# Nanobody mutations against hydroxymyristoyl-ACP dehydratase

The target was hydroxymyristoyl-ACP dehydratase from Xanthomonadales.

Target sequence: MSEHATDRFRVAPDHPALPGHFPGNPLVPGVVVLDRVAAALEARGVVLAGFAQVKFAATLKPGEDARIELEPRDARWRFRVLRDADVVAAGEALAR

Starting nanobody, numbered sequentially rather than by an antibody scheme: EVQLVESGGGVVQPGGSLRLSCVASRITYGLGLMAWYRQTPGNQRDWLATISLDGRKNYADSVKGRFTVSRDNAKNTVYLQMNSLRPEDTALYYCRDIIRNYWGQGTLVTVSS

The predicted pose of the binder on its target:
Amino acid sequence: MSEHATDRFRVAPDHPALPGHFPGNPLVPGVVVLDRVAAALEARGVVLAGFAQVKFAATLKPGEDARIELEPRDARWRFRVLRDADVVAAGEALAR
Amino acid sequence: EVQLVESGGGVVQPGGSLRLSCVASRITYGLGLMAWYRQTPGNQRDWLATISLDGRKNYADSVKGRFTVSRDNAKNTVYLQMNSLRPEDTALYYCRDIIRNYWGQGTLVTVSS
């Protein structure tokens, strides 16, 4: 269930920030995925201090819809990035 | 392995300005979330500013209105424009790649009359 517009994202297939390998098997870089987690935290008034225990469990392709789940735990936020039911990335975001 | 190198530090009078640069090398897919910190002797590094991949910026209250973070993704470079400098801004300034948790070596800023 989406609470904020920033809790969902989709990287366009023609996005210029993707590496130069559009033909064949393009993948969304992990830095792009985590940048979107930071944006979702900012929408909640949280300034990111860092990440901990980040795991990338699946790939995300351009054009696929992703959603972000956040769970606050004191100065930490557990996050998951999901494509349908599959976990793409999970970890902790450390708040200021 | 990523390398971050800060430059642009120096000695400046109160009220003056400096522009710091942080150049990244040995990096794949470019820079993501980047931040600036500073440290005085005997203290922990203090967070100053963060800039995201798409240019979203956040600042510590102590530097809002005086410091501006920016980036040039084509050059893998992040900048910190420091205006209206005060003696309290004297510190070793570091850039940090937040996602990869890499730090630069630091560049010294001294604000003295």
């Amino acid at each position: 269930m989406s609470e904020h517009a920033t809790d969902r994202f989709r990287v366009a297939p023609d996005h210029p920030a993707l590496p130069g390998h559009f033909p064949g098997n393009p993948l969304v870089p992990g830095v792009v995925v985590l940048d979107r987690v930071a944006a979702a935290l900012e929408a909640r008034g949280v300034v990111l201090a860092g990440f901990a225990q980040v795991k990338f469990a699946a790939t995300l392709k351009p054009g696929e819809d992703a959603r972000i789940e956040l769970e606050p735990r004191d100065a930490r936020w557990r996050f998951r990035v999901l494509r349908d039911a599959d976990v793409v990335a999970a970890g902790e975001a450390l708040a200021r | 392995e990523v390398q971050l190198v800060e430059s642009g530090g120096g000695v400046v009078q109160p009220g003056g300005s400096l522009r710091l640069s942080c150049v990244a090398s040995r990096i794949t897919y470019g820079l993501g979330l980047m931040a600036w910190y500073r440290q005085t002797p005997g203290n922990q590094r203090d967070w100053l500013a963060t800039i995201s991949l798409d240019g979203r910026k956040n600042y510590a209250d102590s530097v809002k209105g005086r410091f501006t973070v920016s980036r040039d993704n084509a050059k893998n470079t992040v900048y910190l424009q420091m205006n209206s400098l005060r003696p309290e801004d004297t510190a070793l300034y570091y850039c940090r790649d937040i996602i990869r948790n890499y730090w630069g070596q630091g560049t010294l800023v001294t604000v003295s009359s």

All structures and binding outcomes here were predicted by computation, and none came from an assay.

## R96→L

With R96→L in the binder's CDR3, predicted binding diminished. The arginine had hydrogen-bonded to the backbone of target A49, whereas leucine only grazed that residue. A leucine side chain cannot donate a hydrogen bond, which probably explained the loss. The starting design remained the baseline.

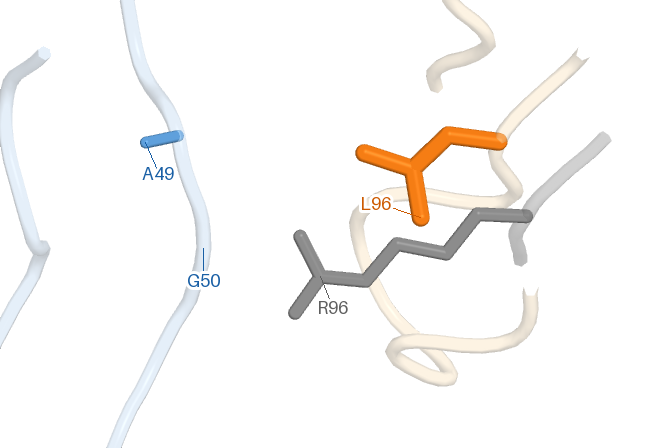
Binder R96→L beside target A49 and G50, with the old side chain gray, the new one orange and target residues blue. Only one of the repeated predictions is pictured each time, with dashes for its possible hydrogen bonds; some don't hold up in repeat predictions, and the text doesn't count them.

## L33→S, S52→T and D54→E

With these mutations in CDR1 and CDR2, recognition of the target was predicted to deteriorate sharply. Binder L33 had rested against target A38 and F51, S52 had skimmed target D35, and D54 had formed a salt bridge with target R36. The variant could not be placed reliably, so its contacts were unknown. Losing a hydrophobic side chain was one possible cause, but no mutation was isolated. The baseline stayed.

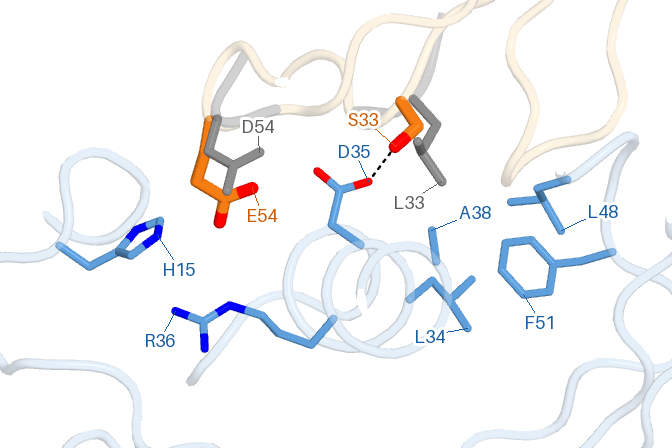
Binder L33→S and D54→E near target D35, R36, A38 and F51.

## Y29→D

Y29→D, in CDR1, came out ahead of the baseline in predicted binding. The tyrosine had lain against target P19 and P29, while the aspartate only brushed target H21 and V31. These sparse contacts did not explain the gain, although later models showed D29 hydrogen-bonding to H21. This variant became the baseline.

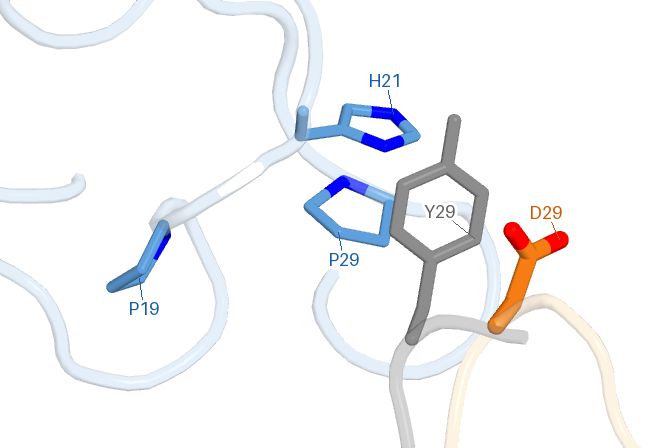
Binder Y29→D with target P19, H21 and P29.

## G32→A, L33→I and T50→I

This variant's modelled grip was about as tight as before. Binder A32 met target V31 more fully than glycine had. Position 33 shifted from target A38 and F51 to L48, which I50 also reached, and binder N58 lost touch with target V47. The hydrophobic contacts seemed to have been rearranged without net benefit, and the mutations were not kept.

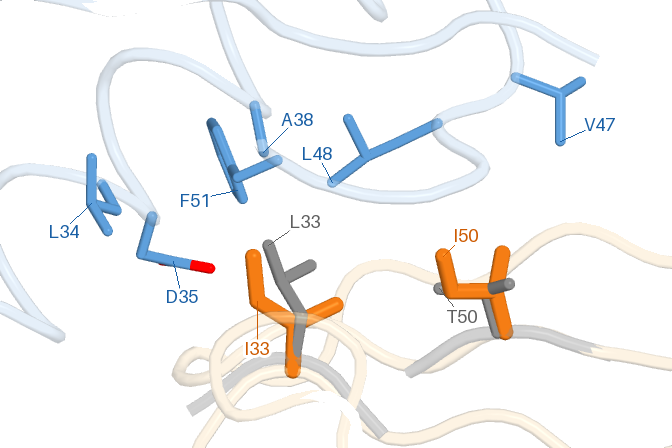
Binder L33→I and T50→I near target A38, V47, L48 and F51.

## L53→R, R96→Y and I99→V

Together, these mutations likely disfavored complex formation. In CDR2, position 53 kept its backbone hydrogen bond to target D35 but lost target V32. In CDR3, Y96 lacked the arginine's bond to the backbone of target A49, and the shorter V99 held target L34 and F51 but no longer reached V31. Any of these losses could have contributed. The baseline was retained.

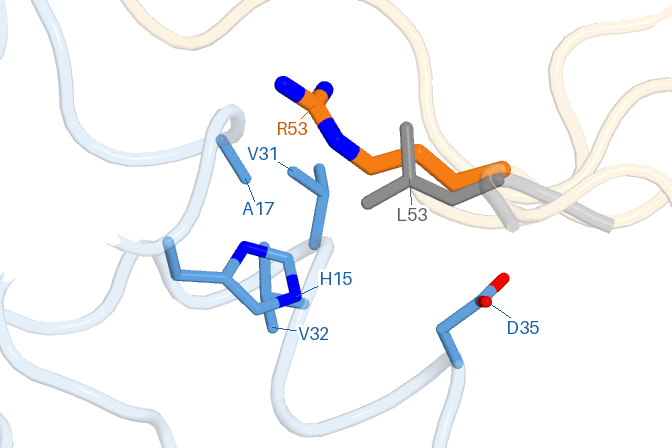
Binder L53→R near target V31, V32 and D35.

## I98→Y

The prediction for I98→Y was improved binding. In CDR3, the isoleucine had rested on target G50. Tyrosine covered both A49 and G50 and hydrogen-bonded to the target's R96, while binder L33 moved from target A38 and F51 to L48. A flat ring plausibly suited this strand, whose small side chains leave room for one. The variant became the baseline, carrying D29 and Y98.

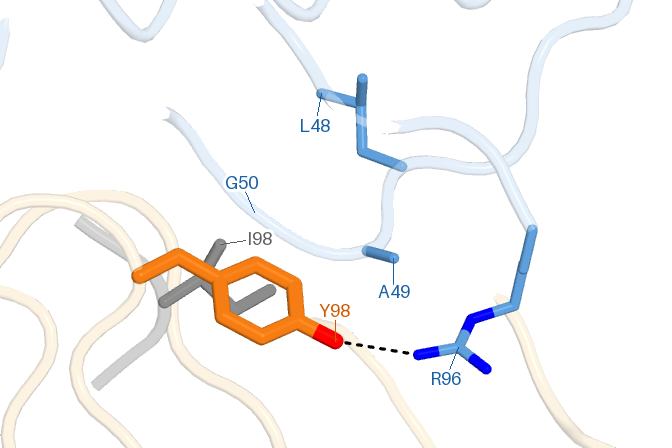
Binder I98→Y with target L48, A49, G50 and R96.

## D54→T

With D54→T in CDR2, predicted binding was essentially preserved. The aspartate had formed a salt bridge with target R36 but also sat near the like-charged target D35. Neutral threonine gave up both interactions and only skimmed D35, so the lost attraction and the relieved repulsion may have cancelled. The baseline kept D54.

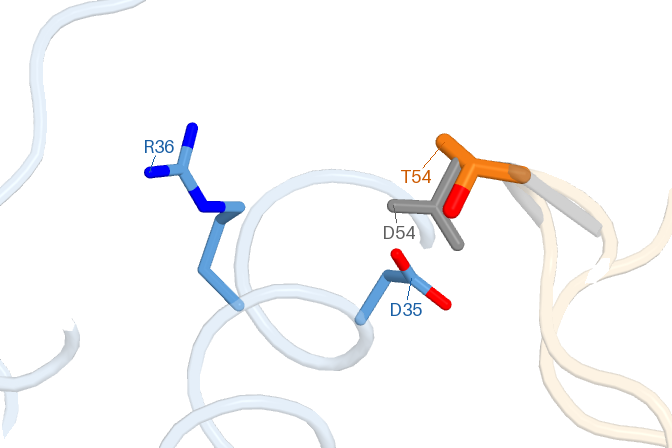
Binder D54→T beside target D35 and R36.

## L31→D, L33→P and T50→S

With these mutations, recognition was expected to deteriorate greatly. Binder position 31 still grazed target V31, and P33 still met target L48, while S50 lost threonine's faint contact with L48. Binder D29 also lost its bond to target H21. These modest changes hardly explained so large a drop. Proline might have strained CDR1, but it was not tested alone. The baseline stood.

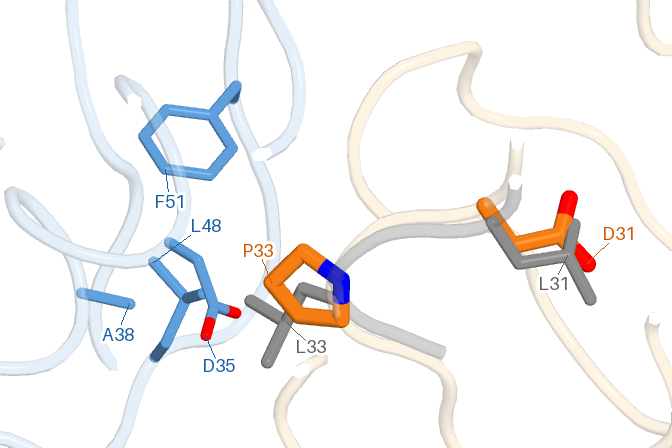
Binder L33→P and L31→D near target D35, A38, L48 and F51.

## L31→F, S52→R and D54→E

This variant fell far behind the baseline in predicted binding. Binder F31 and E54 behaved much like the residues they replaced. R52 made salt bridges with target D35 and E42 and bonded to the D35 backbone, but binder R56 lost its own bonds to D35. The two arginines may have competed for the same acidic patch, a reminder that new contacts can displace existing ones. None of the mutations was kept.

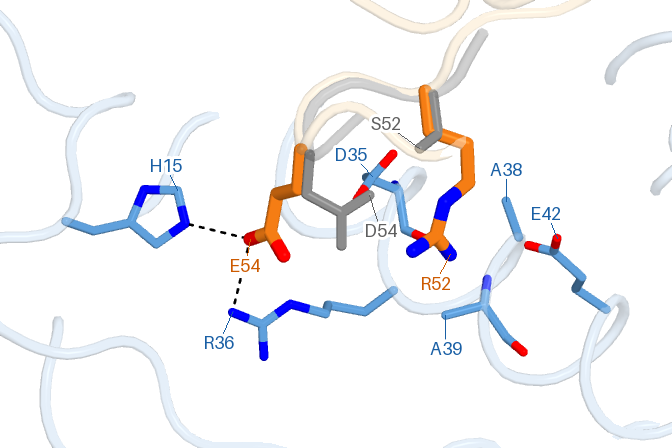
Binder S52→R and D54→E with target D35, R36, A39 and E42.

## D29→E, G30→M and L31→N

This CDR1 variant's computed grip was neither clearly tighter nor looser than before. Binder E29 lost the aspartate's contacts with target H21 and P29, and N31 made no lasting contact, while M30 reached target A17. Either the changes offset one another or this stretch contributed little. The baseline was unchanged.

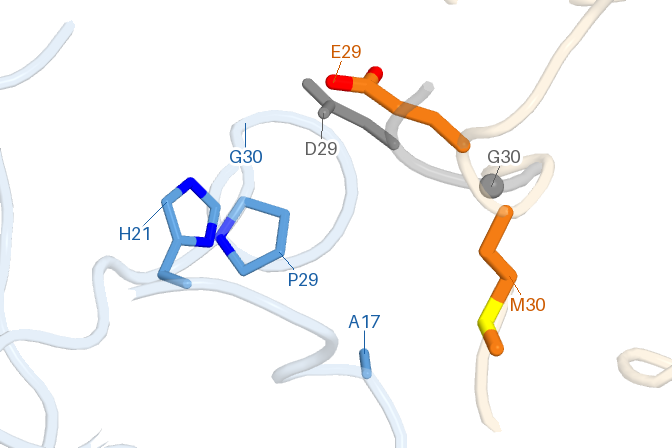
Binder D29→E and G30→M near target A17, H21 and P29.

## D29→Y

Restoring tyrosine through D29→Y likely left complex formation largely unaffected. The hydrogen bond to target H21 gave way to ring contacts with target P19 and P29. Aspartate had been favored before binder Y98 was present, so its advantage was either context-dependent or uncertain. The baseline kept D29.

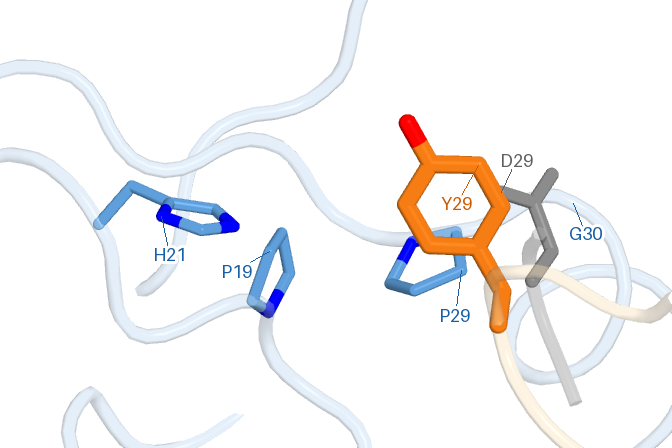
Binder D29→Y with target P19, H21 and P29.

## S52→N

The prediction for S52→N was much poorer binding. This CDR2 serine had made only slight contact with target D35, yet the asparagine variant yielded no trustworthy model of the complex. The earlier variants with threonine or arginine here had also fared very poorly, though alongside other mutations. The position probably had room only for a small side chain, and serine stayed.

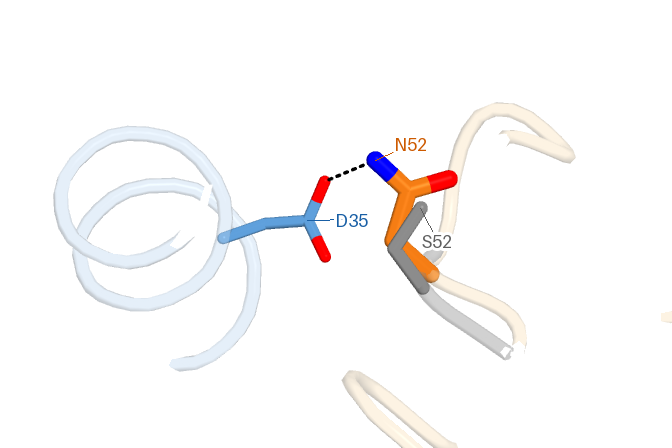
Binder S52→N beside target D35.

## L53→M

With L53→M, predicted binding diminished. Methionine kept the leucine's contacts with target V32 and D35, including the backbone hydrogen bond, and added target V31. However, binder D54 lost its salt bridge with target R36, and D29 its bond to target H21. The longer, more flexible side chain may have unsettled the fit against this helix. Leucine was retained.

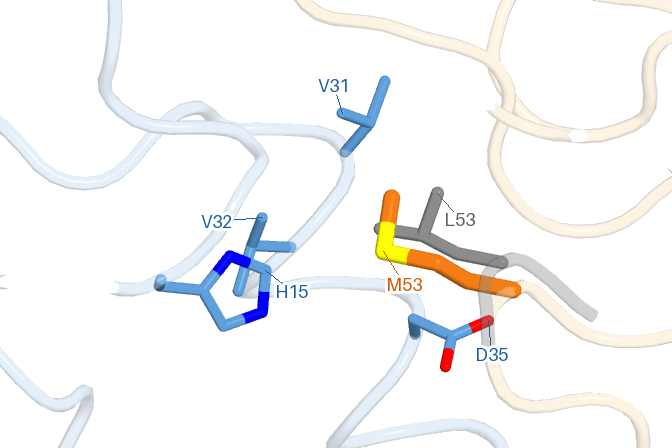
Binder L53→M with target V31, V32 and D35.

## R56→G

With R56→G, recognition was predicted to deteriorate severely. This CDR2 arginine had formed salt bridges with target D35 and E42, bonded to the D35 backbone and lain along target A39. Glycine has no side chain to do this work, and the variant found no dependable binding position. R56 thus appeared to anchor the binder on the acidic face of the helix, and it stayed.

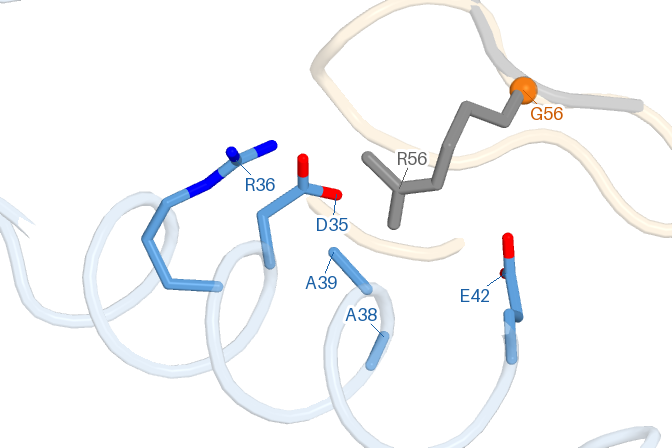
Binder R56→G, with the variant laid onto the earlier design's pose, near target D35, R36, A39 and E42.

## Y98→V

Y98→V came out behind the baseline in the predictions. Valine only brushed target A49 and G50 and lost the hydrogen bond to the target's R96. As with the original isoleucine, a branched aliphatic side chain seemed to cover this strand less well than tyrosine. The baseline kept Y98.

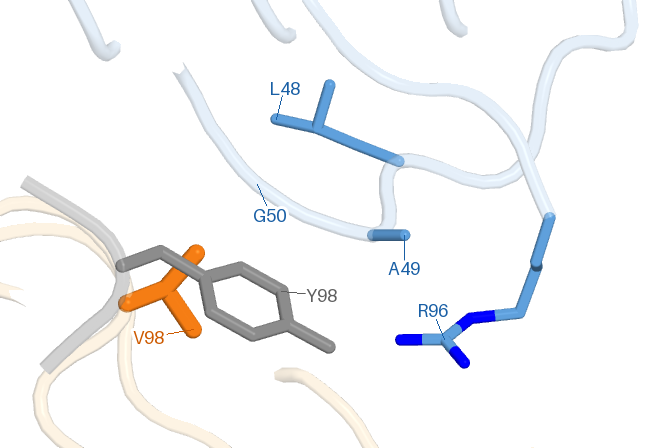
Binder Y98→V with target A49, G50 and R96.

## L33→I, T50→N and D54→E

This variant's modelled grip was tighter than before. Binder I33 kept target L48 and added F51. N50 hydrogen-bonded to the L48 backbone, where threonine had made only glancing contact, and Y98 also bonded there. E54 kept the salt bridge with target R36 and gained a hydrogen bond to target H15 and a backbone bond to D35.

I33 and E54 had each appeared in variants that brought no gain, so the benefit could have come from N50 or from the combination. All three mutations entered the baseline.

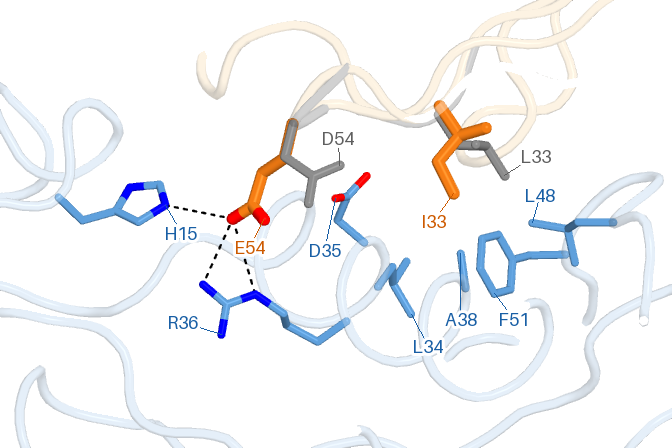
Binder D54→E and L33→I near target H15, D35, R36, L48 and F51.

## I33→V

I33→V likely left complex formation about unchanged. The shorter valine still met target L48 but no longer reached F51, and binder E54 lost its bond to target H15. Neither lost contact therefore seemed essential. The baseline kept I33.

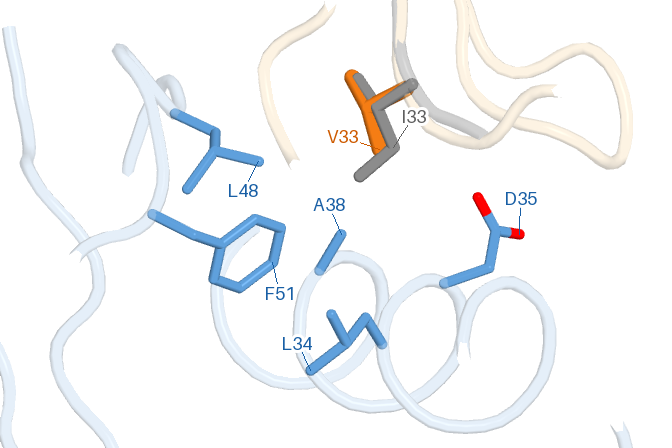
Binder I33→V near target L48 and F51.

## G32→R

The prediction for G32→R was far poorer binding. The CDR1 glycine had lain just within reach of target V31, and arginine found no stable partner. Binder L31 gained contacts, but I33 lost target F51, L53 lost target V31, and E54 lost its backbone bond to target D35. Alanine had been tolerated here in a combined variant, which suggested that the bulky, charged arginine disturbed the neighboring loops. Glycine stayed.

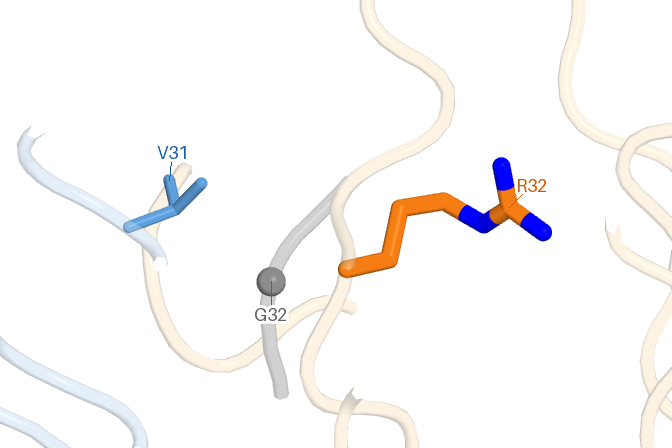
Binder G32→R beside target V31.

## The final design

The best design carried Y29→D, L33→I, T50→N, D54→E and I98→Y. It was predicted to bind far better than the starting nanobody, and its interface was modelled with confidence.

Final sequence: EVQLVESGGGVVQPGGSLRLSCVASRITDGLGIMAWYRQTPGNQRDWLANISLEGRKNYADSVKGRFTVSRDNAKNTVYLQMNSLRPEDTALYYCRDYIRNYWGQGTLVTVSS

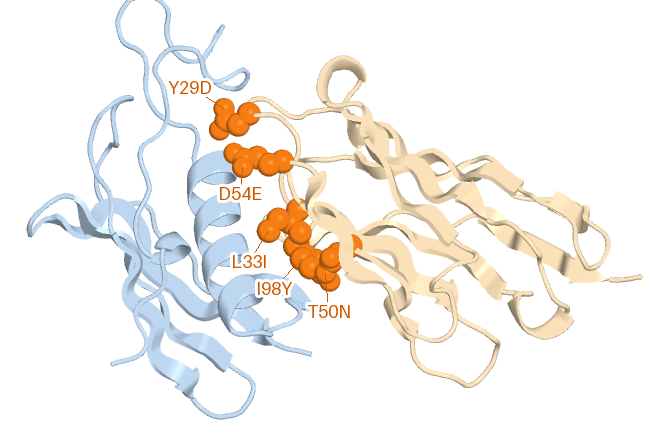
The final complex, with the target pale blue, the binder pale orange and the side chains that differ from the start shown as orange spheres.

## What the predictions favored

On the target's helix, the predictions favored arginine at binder position 56, pairing with target D35 and E42, and leucine at 53 against target V31 and V32. Binder I99 also lay against target V31, L34 and F51, although it was never mutated alone.

Along the target's L48 to F51 stretch, they favored tyrosine at binder position 98 and side chains able to hydrogen-bond to the target backbone. These were the binder's R96 and, with less direct evidence, N50. A branched hydrophobic residue suited binder position 33, beside target L48. Binder positions 29 and 54 were more permissive, accepting both acidic and neutral residues.

The predictions argued against enlarging binder S52, placing arginine at 32, removing the arginine at 56 or 96, putting methionine at 53, or giving up the ring at 98. Serine and proline at 33 remained suspect, having appeared only in much poorer combined variants. Added contacts gave no assurance of better predicted binding, particularly when existing ones were lost in exchange.